# Mutating a minibinder against a Prunus LOB domain protein

The target is a LOB domain-containing protein from Prunus, possibly just one domain of it.

Target sequence: MENRDQGAAQNHACASCKQQRRKCDETCEMAPYFPASRYSEFQNAHKIFGVSNIQKIMAMAAPDRRQAAAESILTEGNARKNYPVHGCLGIIRGLNAQIQGLERELHIMKQHLELCKEKEELDGKKNQSKEEDLQHDQSDGLNFPSQILPDLARL

Starting binder: SIDKISRDILIDLIDLFFILLILNIDDNGDDDELERIIATLDELLKIVGDDDELKEQASQFQDIFKELAELFEIKKEKKKS

This is the structural model for those sequences.
């Protein structure tokens, strides 16, 4: 944080004003939501929405929801780089497919574990619970989705 | 099932696309973009509607979405006539 007396964020044009080549003053309604540090993300969103539509979206958002609206605008713009037609929906579809794949893998592993338990009961002692490579996956099948979420949040 | 952070992001996206829908219905804008917005909302609402924690909120979004989509069809019919 630091400070210059004038409020550091106010000394540099916000992403919107920089894109429009305008001076940004302390009355700028876009500055709190689109800081200069996020200019490259704003450029992505600008290509998709245009500055006029971004301004309309921000004006239509309730005051307590404006930060969320700004973030969604930037996320959709970023998503359109990799998914030009569907944007964030393309990312969500990919994540859902990954989740479904992991659920199928978990189901298969549960079935294999059950078969191994039955075989150990029949064999008595052979290869009992020798952590098989087939069961060595604690990081793959049970990962918390937060590792997936950072990608979504960056878009 | 969807975790809490993913739920928040989905809700924020739904809010964004509702605003886009309203802007494009009123603005009489590009029909292809409006159809894409409607398709995106429809799919987002299906994802959220399958989540046990979001069922009530998803139902409210679905009601609003249905009303707005009907307004789009009415405006489209008036343009045609």
């Amino acid at each position: 944080m630091e400070n210059r007396d004038q409020g550091a964020a106010q000394n540099h044009a916000c992403a919107s004003c920089k894109q429009q080549r305008r001076k940004c003053d302390e009355t700028c309604e876009m500055a709190p939501y689109f800081p200069a540090s996020r200019y490259s993300e704003f450029q992505n969103a600008h290509k998709i929405f245009g500055v006029s539509n971004i301004q309309k979206i921000m004006a239509m958002a309730a005051p307590d929801r404006r930060q969320a609206a700004a973030e969604s605008i930037l996320t959709e713009g970023n998503a359109r780089k990799n998914y030009p037609v569907h944007g964030c929906l393309g990312i969500i579809r990919g994540l859902n497919a990954q989740i479904q794949g992991l659920e199928r893998e978990l189901h298969i592993m549960k079935q294999h574990l059950e078969l191994c338990k039955e075989k150990e009961e029949l064999d008595g002692k052979k290869n009992q619970s020798k952590e098989e490579d087939l069961q060595h996956d604690q990081s793959d099948g049970l990962n918390f989705p937060s590792q997936i979420l950072p990608d979504l949040a960056r878009l | 099932s969807i975790d809490k952070i993913s739920r928040d992001i989905l809700i924020d996206l739904i809010d964004l696309f509702f605003i886009l829908l309203i802007l494009n219905i009123d603005d009489n804008g590009d029909d292809d973009e409006l159809e894409r917005i409607i398709a995106t909302l429809d799919e987002l609402l299906k994802i959220v509607g399958d989540d046990d924690e979001l069922k009530e909120q998803a139902s409210q979004f679905q009601d609003i979405f249905k009303e707005l989509a009907e307004l789009f069809e009415i405006k489209k019919e008036k343009k045609k006539s």

Every structure and binding effect described here is computed, and none has been measured.

## Helix 1 along target K56, R65 and C88

The I9->Y, D27->T variant's affinity for the target is estimated to be lower than that of the starting binder. Both positions lie in binder helix 1, where I9 has no stable partner and D27 forms a salt bridge with target K56. The variant cannot be placed reliably on the target, so any explanation is an inference: threonine gives up the charge pairing, and tyrosine may be too bulky at position 9.

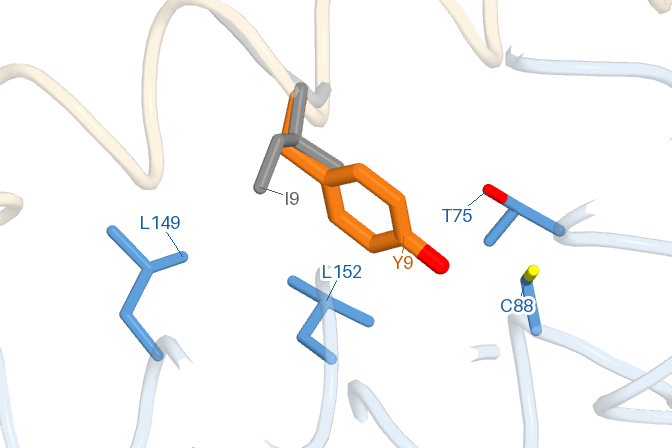
I9->Y overlaid on the earlier pose near target T75, C88, L149 and L152, with the old side chain gray, the new one orange and target residues blue. Throughout, dashed lines are the polar contacts of just the one model drawn; the description keeps to bonds found in a majority of the models.

Introduced into the starting binder, D12->P and D27->Q give a predicted affinity that is compromised. Binder D12 pairs with target R65, rests against A68 and has a backbone hydrogen bond with S72. The new contacts are uncertain, but proline lacks the amide hydrogen that a helix relies on, and glutamine at 27 offers no charge to target K56.

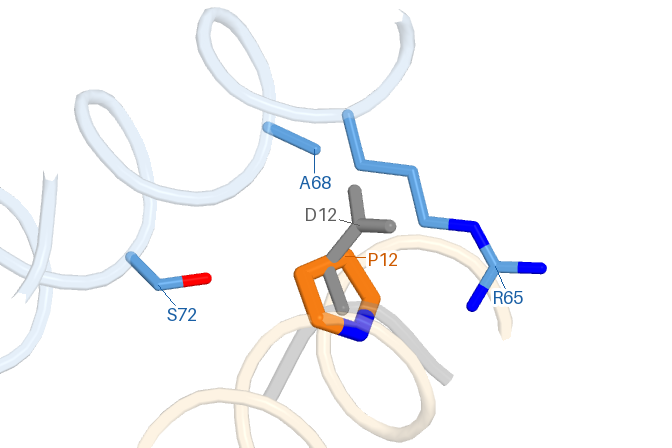
D12->P beside target R65, A68 and S72.

For the L10->W, L13->M mutant, modelled target binding is diminished. Binder L10 lies against target I92, and binder L13 against target C88. No dependable complex emerges. A large indole or a more flexible methionine could disturb this nonpolar patch, and the design does not separate the two.

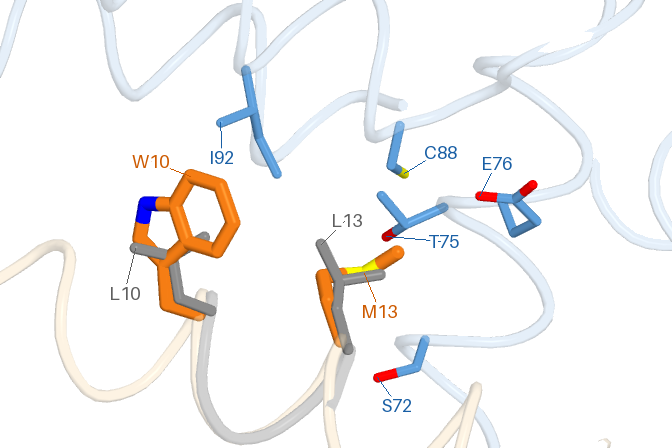
L10->W and L13->M on the earlier pose, with target S72, T75, E76, C88 and I92.

It would seem that L13->I with D15->S leaves predicted affinity lower, so the starting binder remains the running best. The variant's placement is unresolved. Serine cannot reproduce the salt bridge from binder D15 to target R65, and isoleucine, which branches closer to the backbone than leucine, may fit target C88 less well.

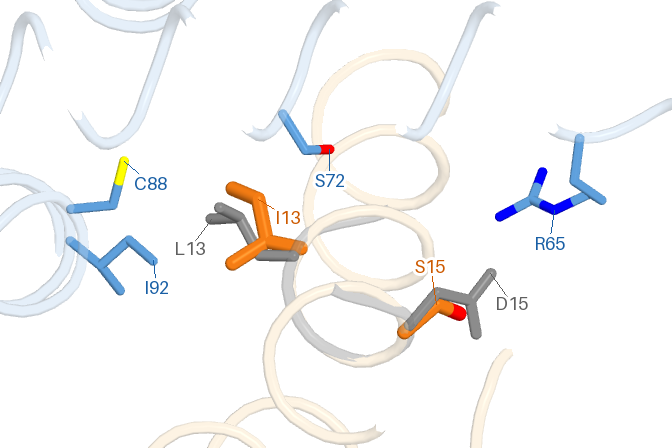
L13->I and D15->S on the earlier pose, with target R65, S72, C88 and I92.

The I9->L, D12->N variant's affinity is estimated to be higher than that of the running best, and both mutations carry forward. Binder L9 now grazes target T75. Binder N12 keeps the contact with target A68 and the backbone hydrogen bond with S72, but gives up the salt bridge to R65. The bridge from binder D27 to target K56 also disappears, so the contacts do not readily explain the gain. One possibility is that leucine, a better helix former than isoleucine, steadies helix 1.

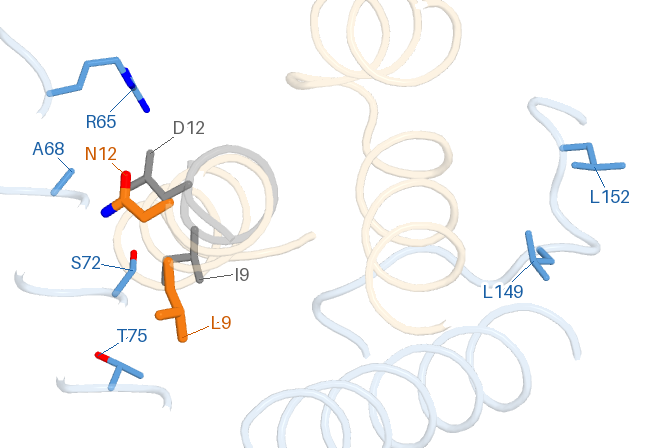
I9->L and D12->N among target R65, A68, S72, T75, L149 and L152.

## The middle of helix 1 and the charges on helix 2

Introduced into this new running best, I11->T and L16->V give a computed affinity that is severely compromised. Binder I11 only brushes target R65, whereas binder L16 nestles among target I57, S72 and I73. The model finds no convincing arrangement for the variant. I suspect the shorter valine underfills that site, although threonine may also weaken the helix.

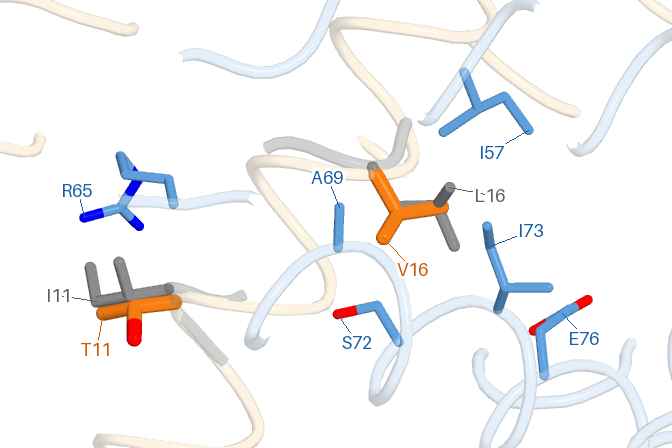
I11->T and L16->V on the earlier pose, with target I57, R65, S72 and I73.

In the L13->M, R36->E mutant, predicted binding is greatly diminished. Beforehand, binder L13 contacts target C88 and I92, while R36, on binder helix 2, just reaches target V85. Reversing a charge can matter beyond direct contact, but without a trustworthy complex the size of the loss goes unexplained.

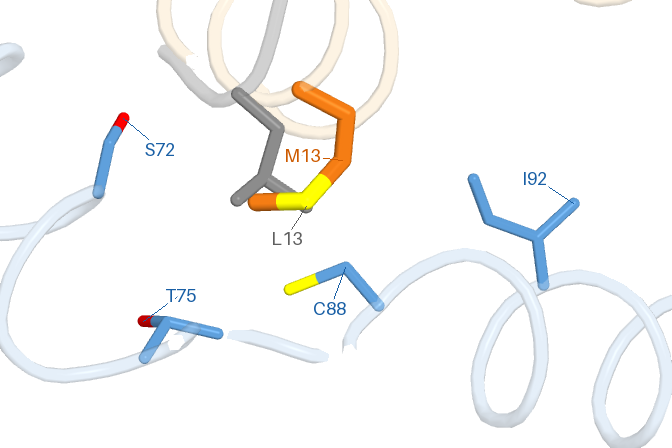
L13->M near target S72, T75, C88 and I92.

It would seem that L9->V with E43->Q leaves modelled affinity lower. Binder L9 makes only glancing contact with target T75, but E43 on helix 2 leans on target L89 and forms a salt bridge with R93. Where the replacements sit is unclear. Glutamine keeps roughly the shape of glutamate without its charge, so the missing ion pair is a plausible cost, as is valine's weaker taste for helices.

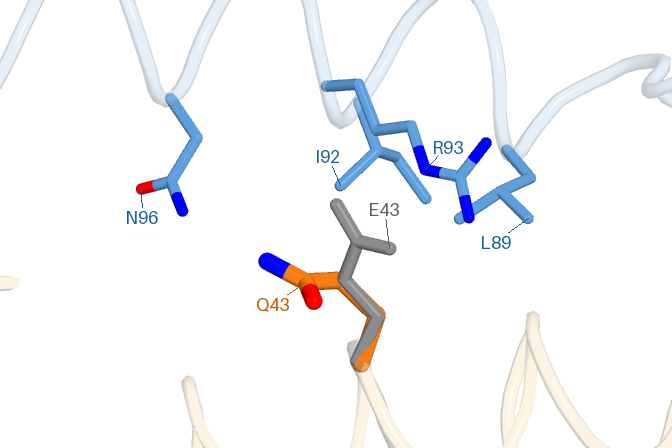
E43->Q with target L89, I92, R93 and N96.

The I22->V, E43->R variant's affinity is estimated to be far lower than that of the running best. Valine shortens the side chain that meets target M60, and arginine puts a positive charge where glutamate paired with target R93. Repulsion is a reasonable guess, though no reliable binding mode is available to support it.

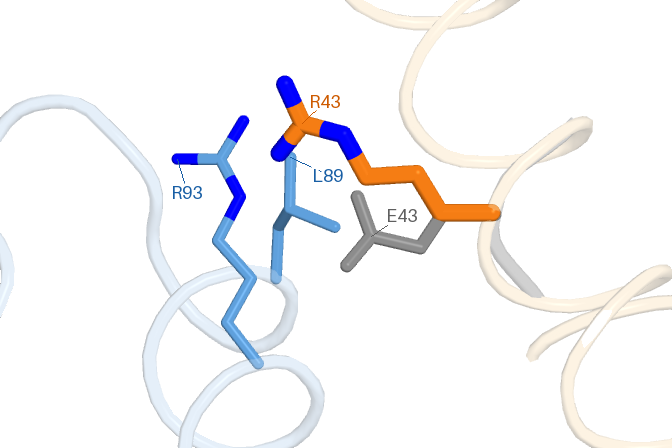
E43->R on the earlier pose, facing target L89 and R93.

Introduced together, L16->V and L20->Y give an expected affinity that is badly compromised. These leucines sit a helical turn apart and share target I57, with binder L20 also touching target F49. The variant's contacts cannot be assigned. Valine at 16 again accompanies a large loss, but its effect cannot be separated from that of the larger tyrosine.

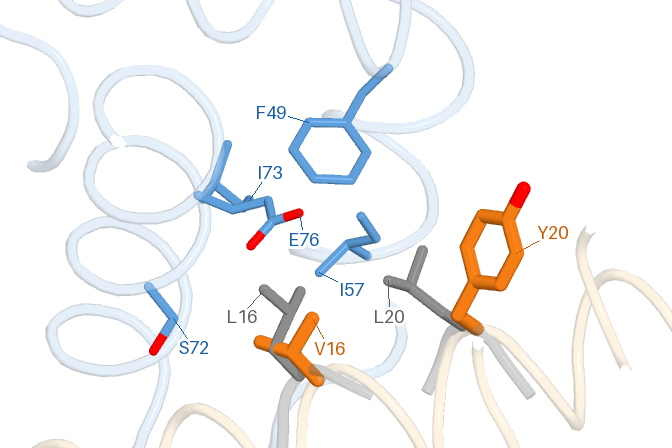
L16->V and L20->Y on the earlier pose, with target F49, I57, S72, I73 and E76.

## Around target M60 and the binder's periphery

For the I22->Q, L23->I mutant, predicted binding is greatly enhanced, making it the running best. Binder Q22 still lies against target M60, while binder I23 keeps target K56 and M60 and adds I57. Elsewhere, binder D27 regains its salt bridge with target K56, and binder L10 loosens its hold on target I92. Isoleucine's branching may suit this nonpolar surface, and glutamine can offer its methylenes to methionine while leaving a polar tip for water. Neither mutation can be credited alone.

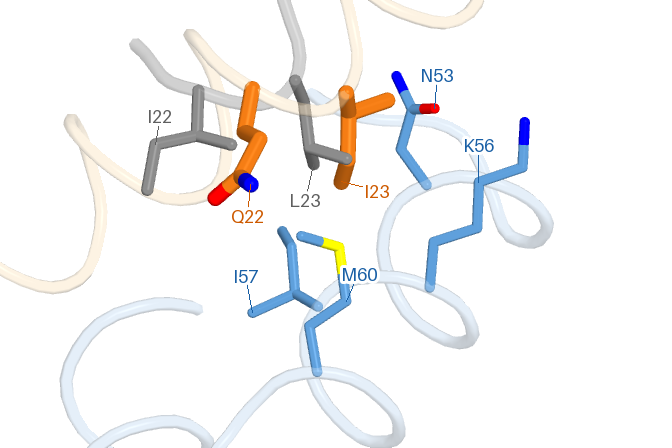
I22->Q and L23->I beside target N53, K56, I57 and M60.

It would seem that L13->I with Q22->F leaves computed affinity far lower. Binder L13 and Q22 contact target C88 and M60 respectively, and their replacements cannot be located with confidence. Both designs containing I13 lose ground, which casts suspicion on it, but a rigid phenyl ring may also crowd target M60.

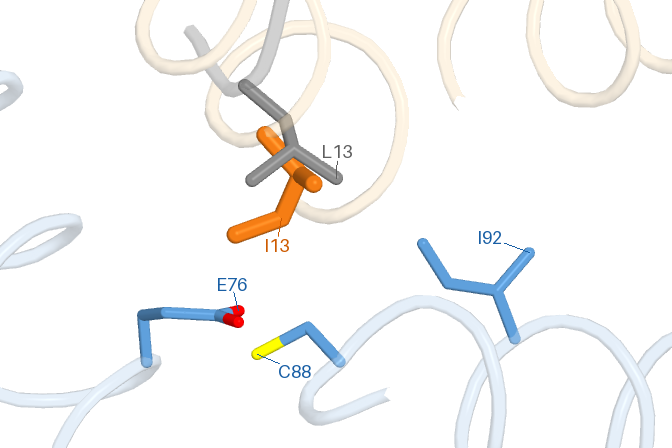
L13->I near target E76, C88 and I92.

The I2->L, L45->I variant's affinity is estimated to be higher than that of the running best, so both mutations are kept. Position 2 is in the binder's N-terminal loop and position 45 is in helix 2. Neither touches the target consistently before or after, so the contacts do not explain this gain.

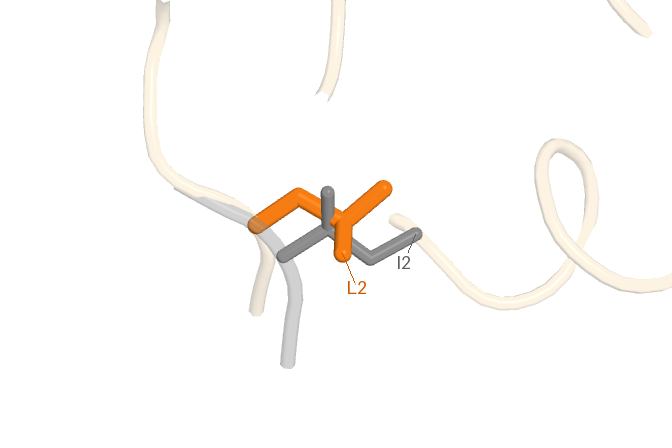
I2->L, with no target residue close enough to draw.

## The helix 1 face, helix 2 and the adjoining loop

Introduced into the binder, L13->M and D15->E give a predicted affinity that is roughly conserved, and they are not carried forward. Binder M13 keeps target C88 and adds S72, while binder E15 maintains the salt bridge with target R65. Binder L9 and L10 also settle against target I92, and binder S1 gains a backbone hydrogen bond with target E103. Extra contacts evidently need not improve the prediction. Methionine at 13 looks tolerable here, so its earlier losses may reflect the accompanying mutations or the different backgrounds.

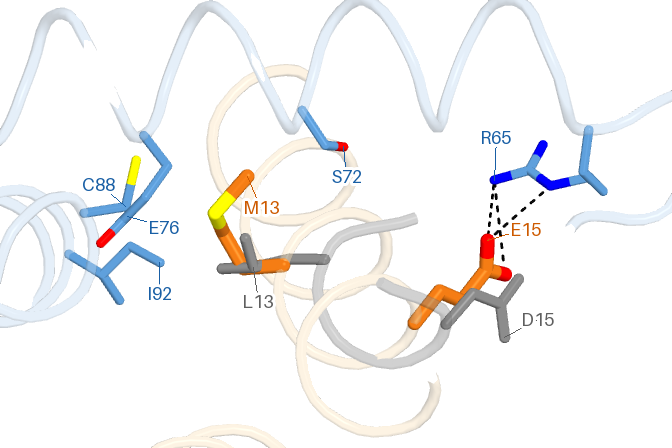
L13->M and D15->E with target R65, S72, E76, C88 and I92.

In the L16->G, T40->V mutant, modelled binding is sharply diminished, with no well-defined complex. Glycine removes the side chain that sits among target I57, S72 and I73, and it tends to loosen helices. That seems a likelier cause than exchanging binder T40, which rests on target L89, for the similarly sized valine.

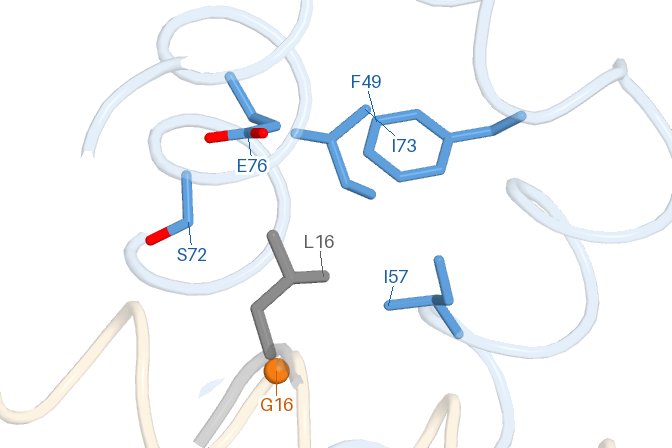
L16->G on the earlier pose, with target F49, I57, S72, I73 and E76.

It would seem that L10->Y with I11->V leaves predicted affinity about where it was, and the running best stands. Binder Y10 meets target I92 more fully than the leucine does, while binder V11, like I11, only skims target R65. Position 10 can apparently hold an aromatic ring, though this pair brings no clear benefit.

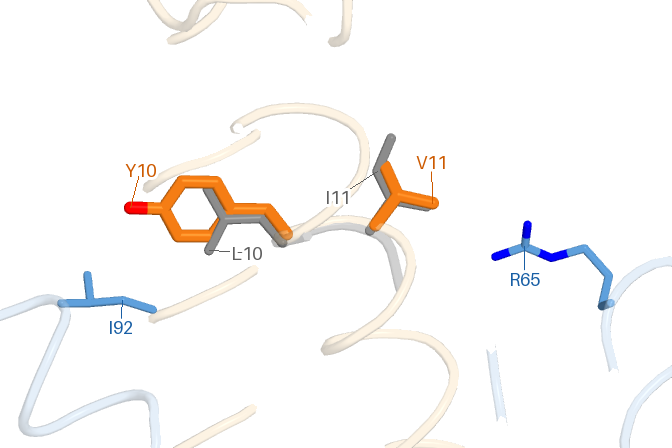
L10->Y and I11->V beside target R65 and I92.

The L16->V, D27->S variant's affinity is estimated to be far lower than that of the running best. Its geometry is uncertain, but serine cannot keep the salt bridge to target K56, and valine has less reach toward target I57, S72 and I73. Every design that shrinks binder L16 suffers a large predicted loss whatever the other mutation is, which suggests that this site needs leucine's length.

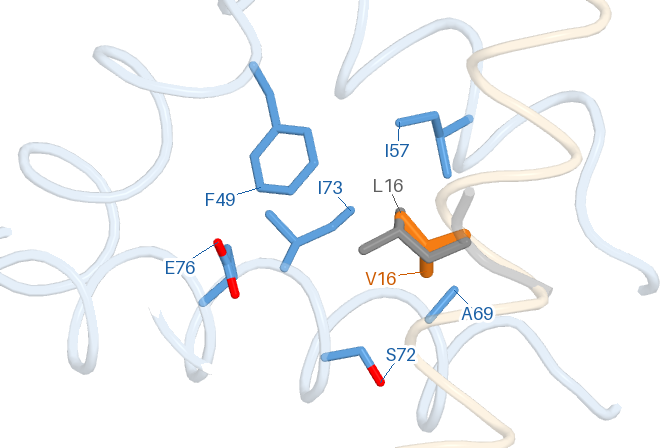
L16->V among target F49, I57, A69, S72, I73 and E76.

Introduced into the binder, L20->Y and D51->Y give a computed affinity that is improved, and both are kept. Binder Y20 retains target F49 and trades I57 for N53, a mixed surface that plausibly suits a ring with a polar tip. In a binder loop, D51 has no lasting contact, whereas Y51 lies against target N96 and I99 and hydrogen bonds to N96. Packing is also gained between binder L10 and target I92, binder E43 and target R93, and binder L44 and target L89. Either tyrosine could drive the gain. Y20 is at least acceptable with L16 intact, which points further toward V16 as the problem in their earlier pairing.

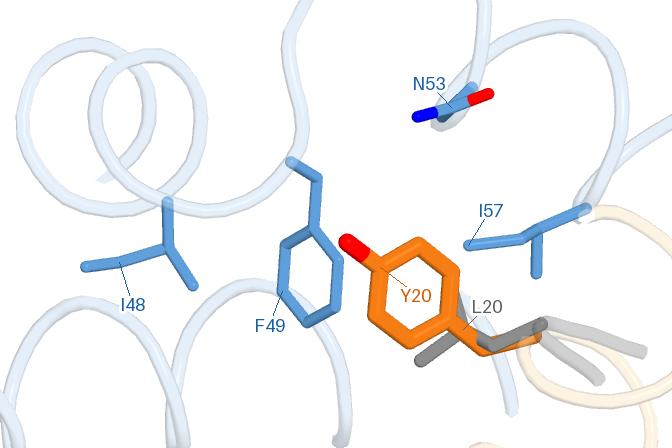
L20->Y with target I48, F49, N53 and I57.

## The whole interface

That last design is the best overall and is predicted to bind far better than the start. It carries I2->L, I9->L, D12->N, L20->Y, I22->Q, L23->I, L45->I and D51->Y.

Final binder: SLDKISRDLLINLIDLFFIYLQINIDDNGDDDELERIIATLDELIKIVGDYDELKEQASQFQDIFKELAELFEIKKEKKKS

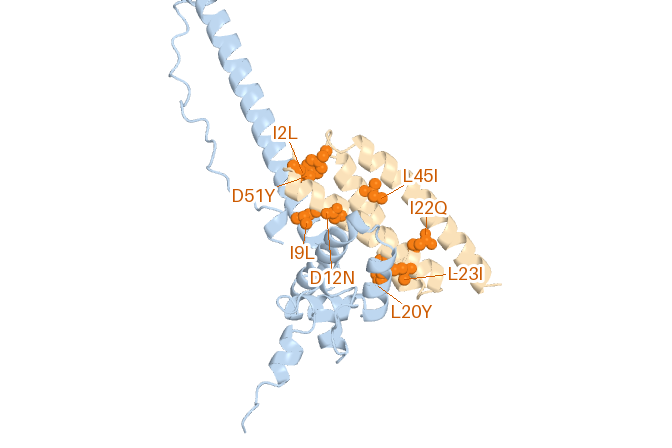
The final complex, with the target pale blue, the binder pale orange and side chains that differ from the start as orange spheres.

Because the mutations come in pairs, preferences at single positions are inferences. The predictions favor a largely nonpolar face on binder helix 1, centered on a leucine at 16 against target I57, S72 and I73. Around it, binder L10 and L13 cover target I92 and C88, binder F17 meets target E76, and binder I19 and I23 cover target I57 and M60. On helix 2, binder T40 and L44 rest on target L89, and binder I47 on target I92 and N96.

Around that face, the predictions favor keeping acidic residues at binder 15, 27 and 43, opposite target R65, K56 and R93. Neutral amides serve at binder 12 and 22, with N12 hydrogen bonding to target R65 in the final model. Tyrosines at binder 20 and 51 are favored as a pair, the first reaching target F49 and N53 and the second target N96 and I99.

The predictions argue most consistently against shrinking binder L16. They also disfavor designs that drop the negative charge at 15, 27 or 43, reverse the charge at 36 or 43, or place proline at 12, isoleucine at 13 or phenylalanine at 22.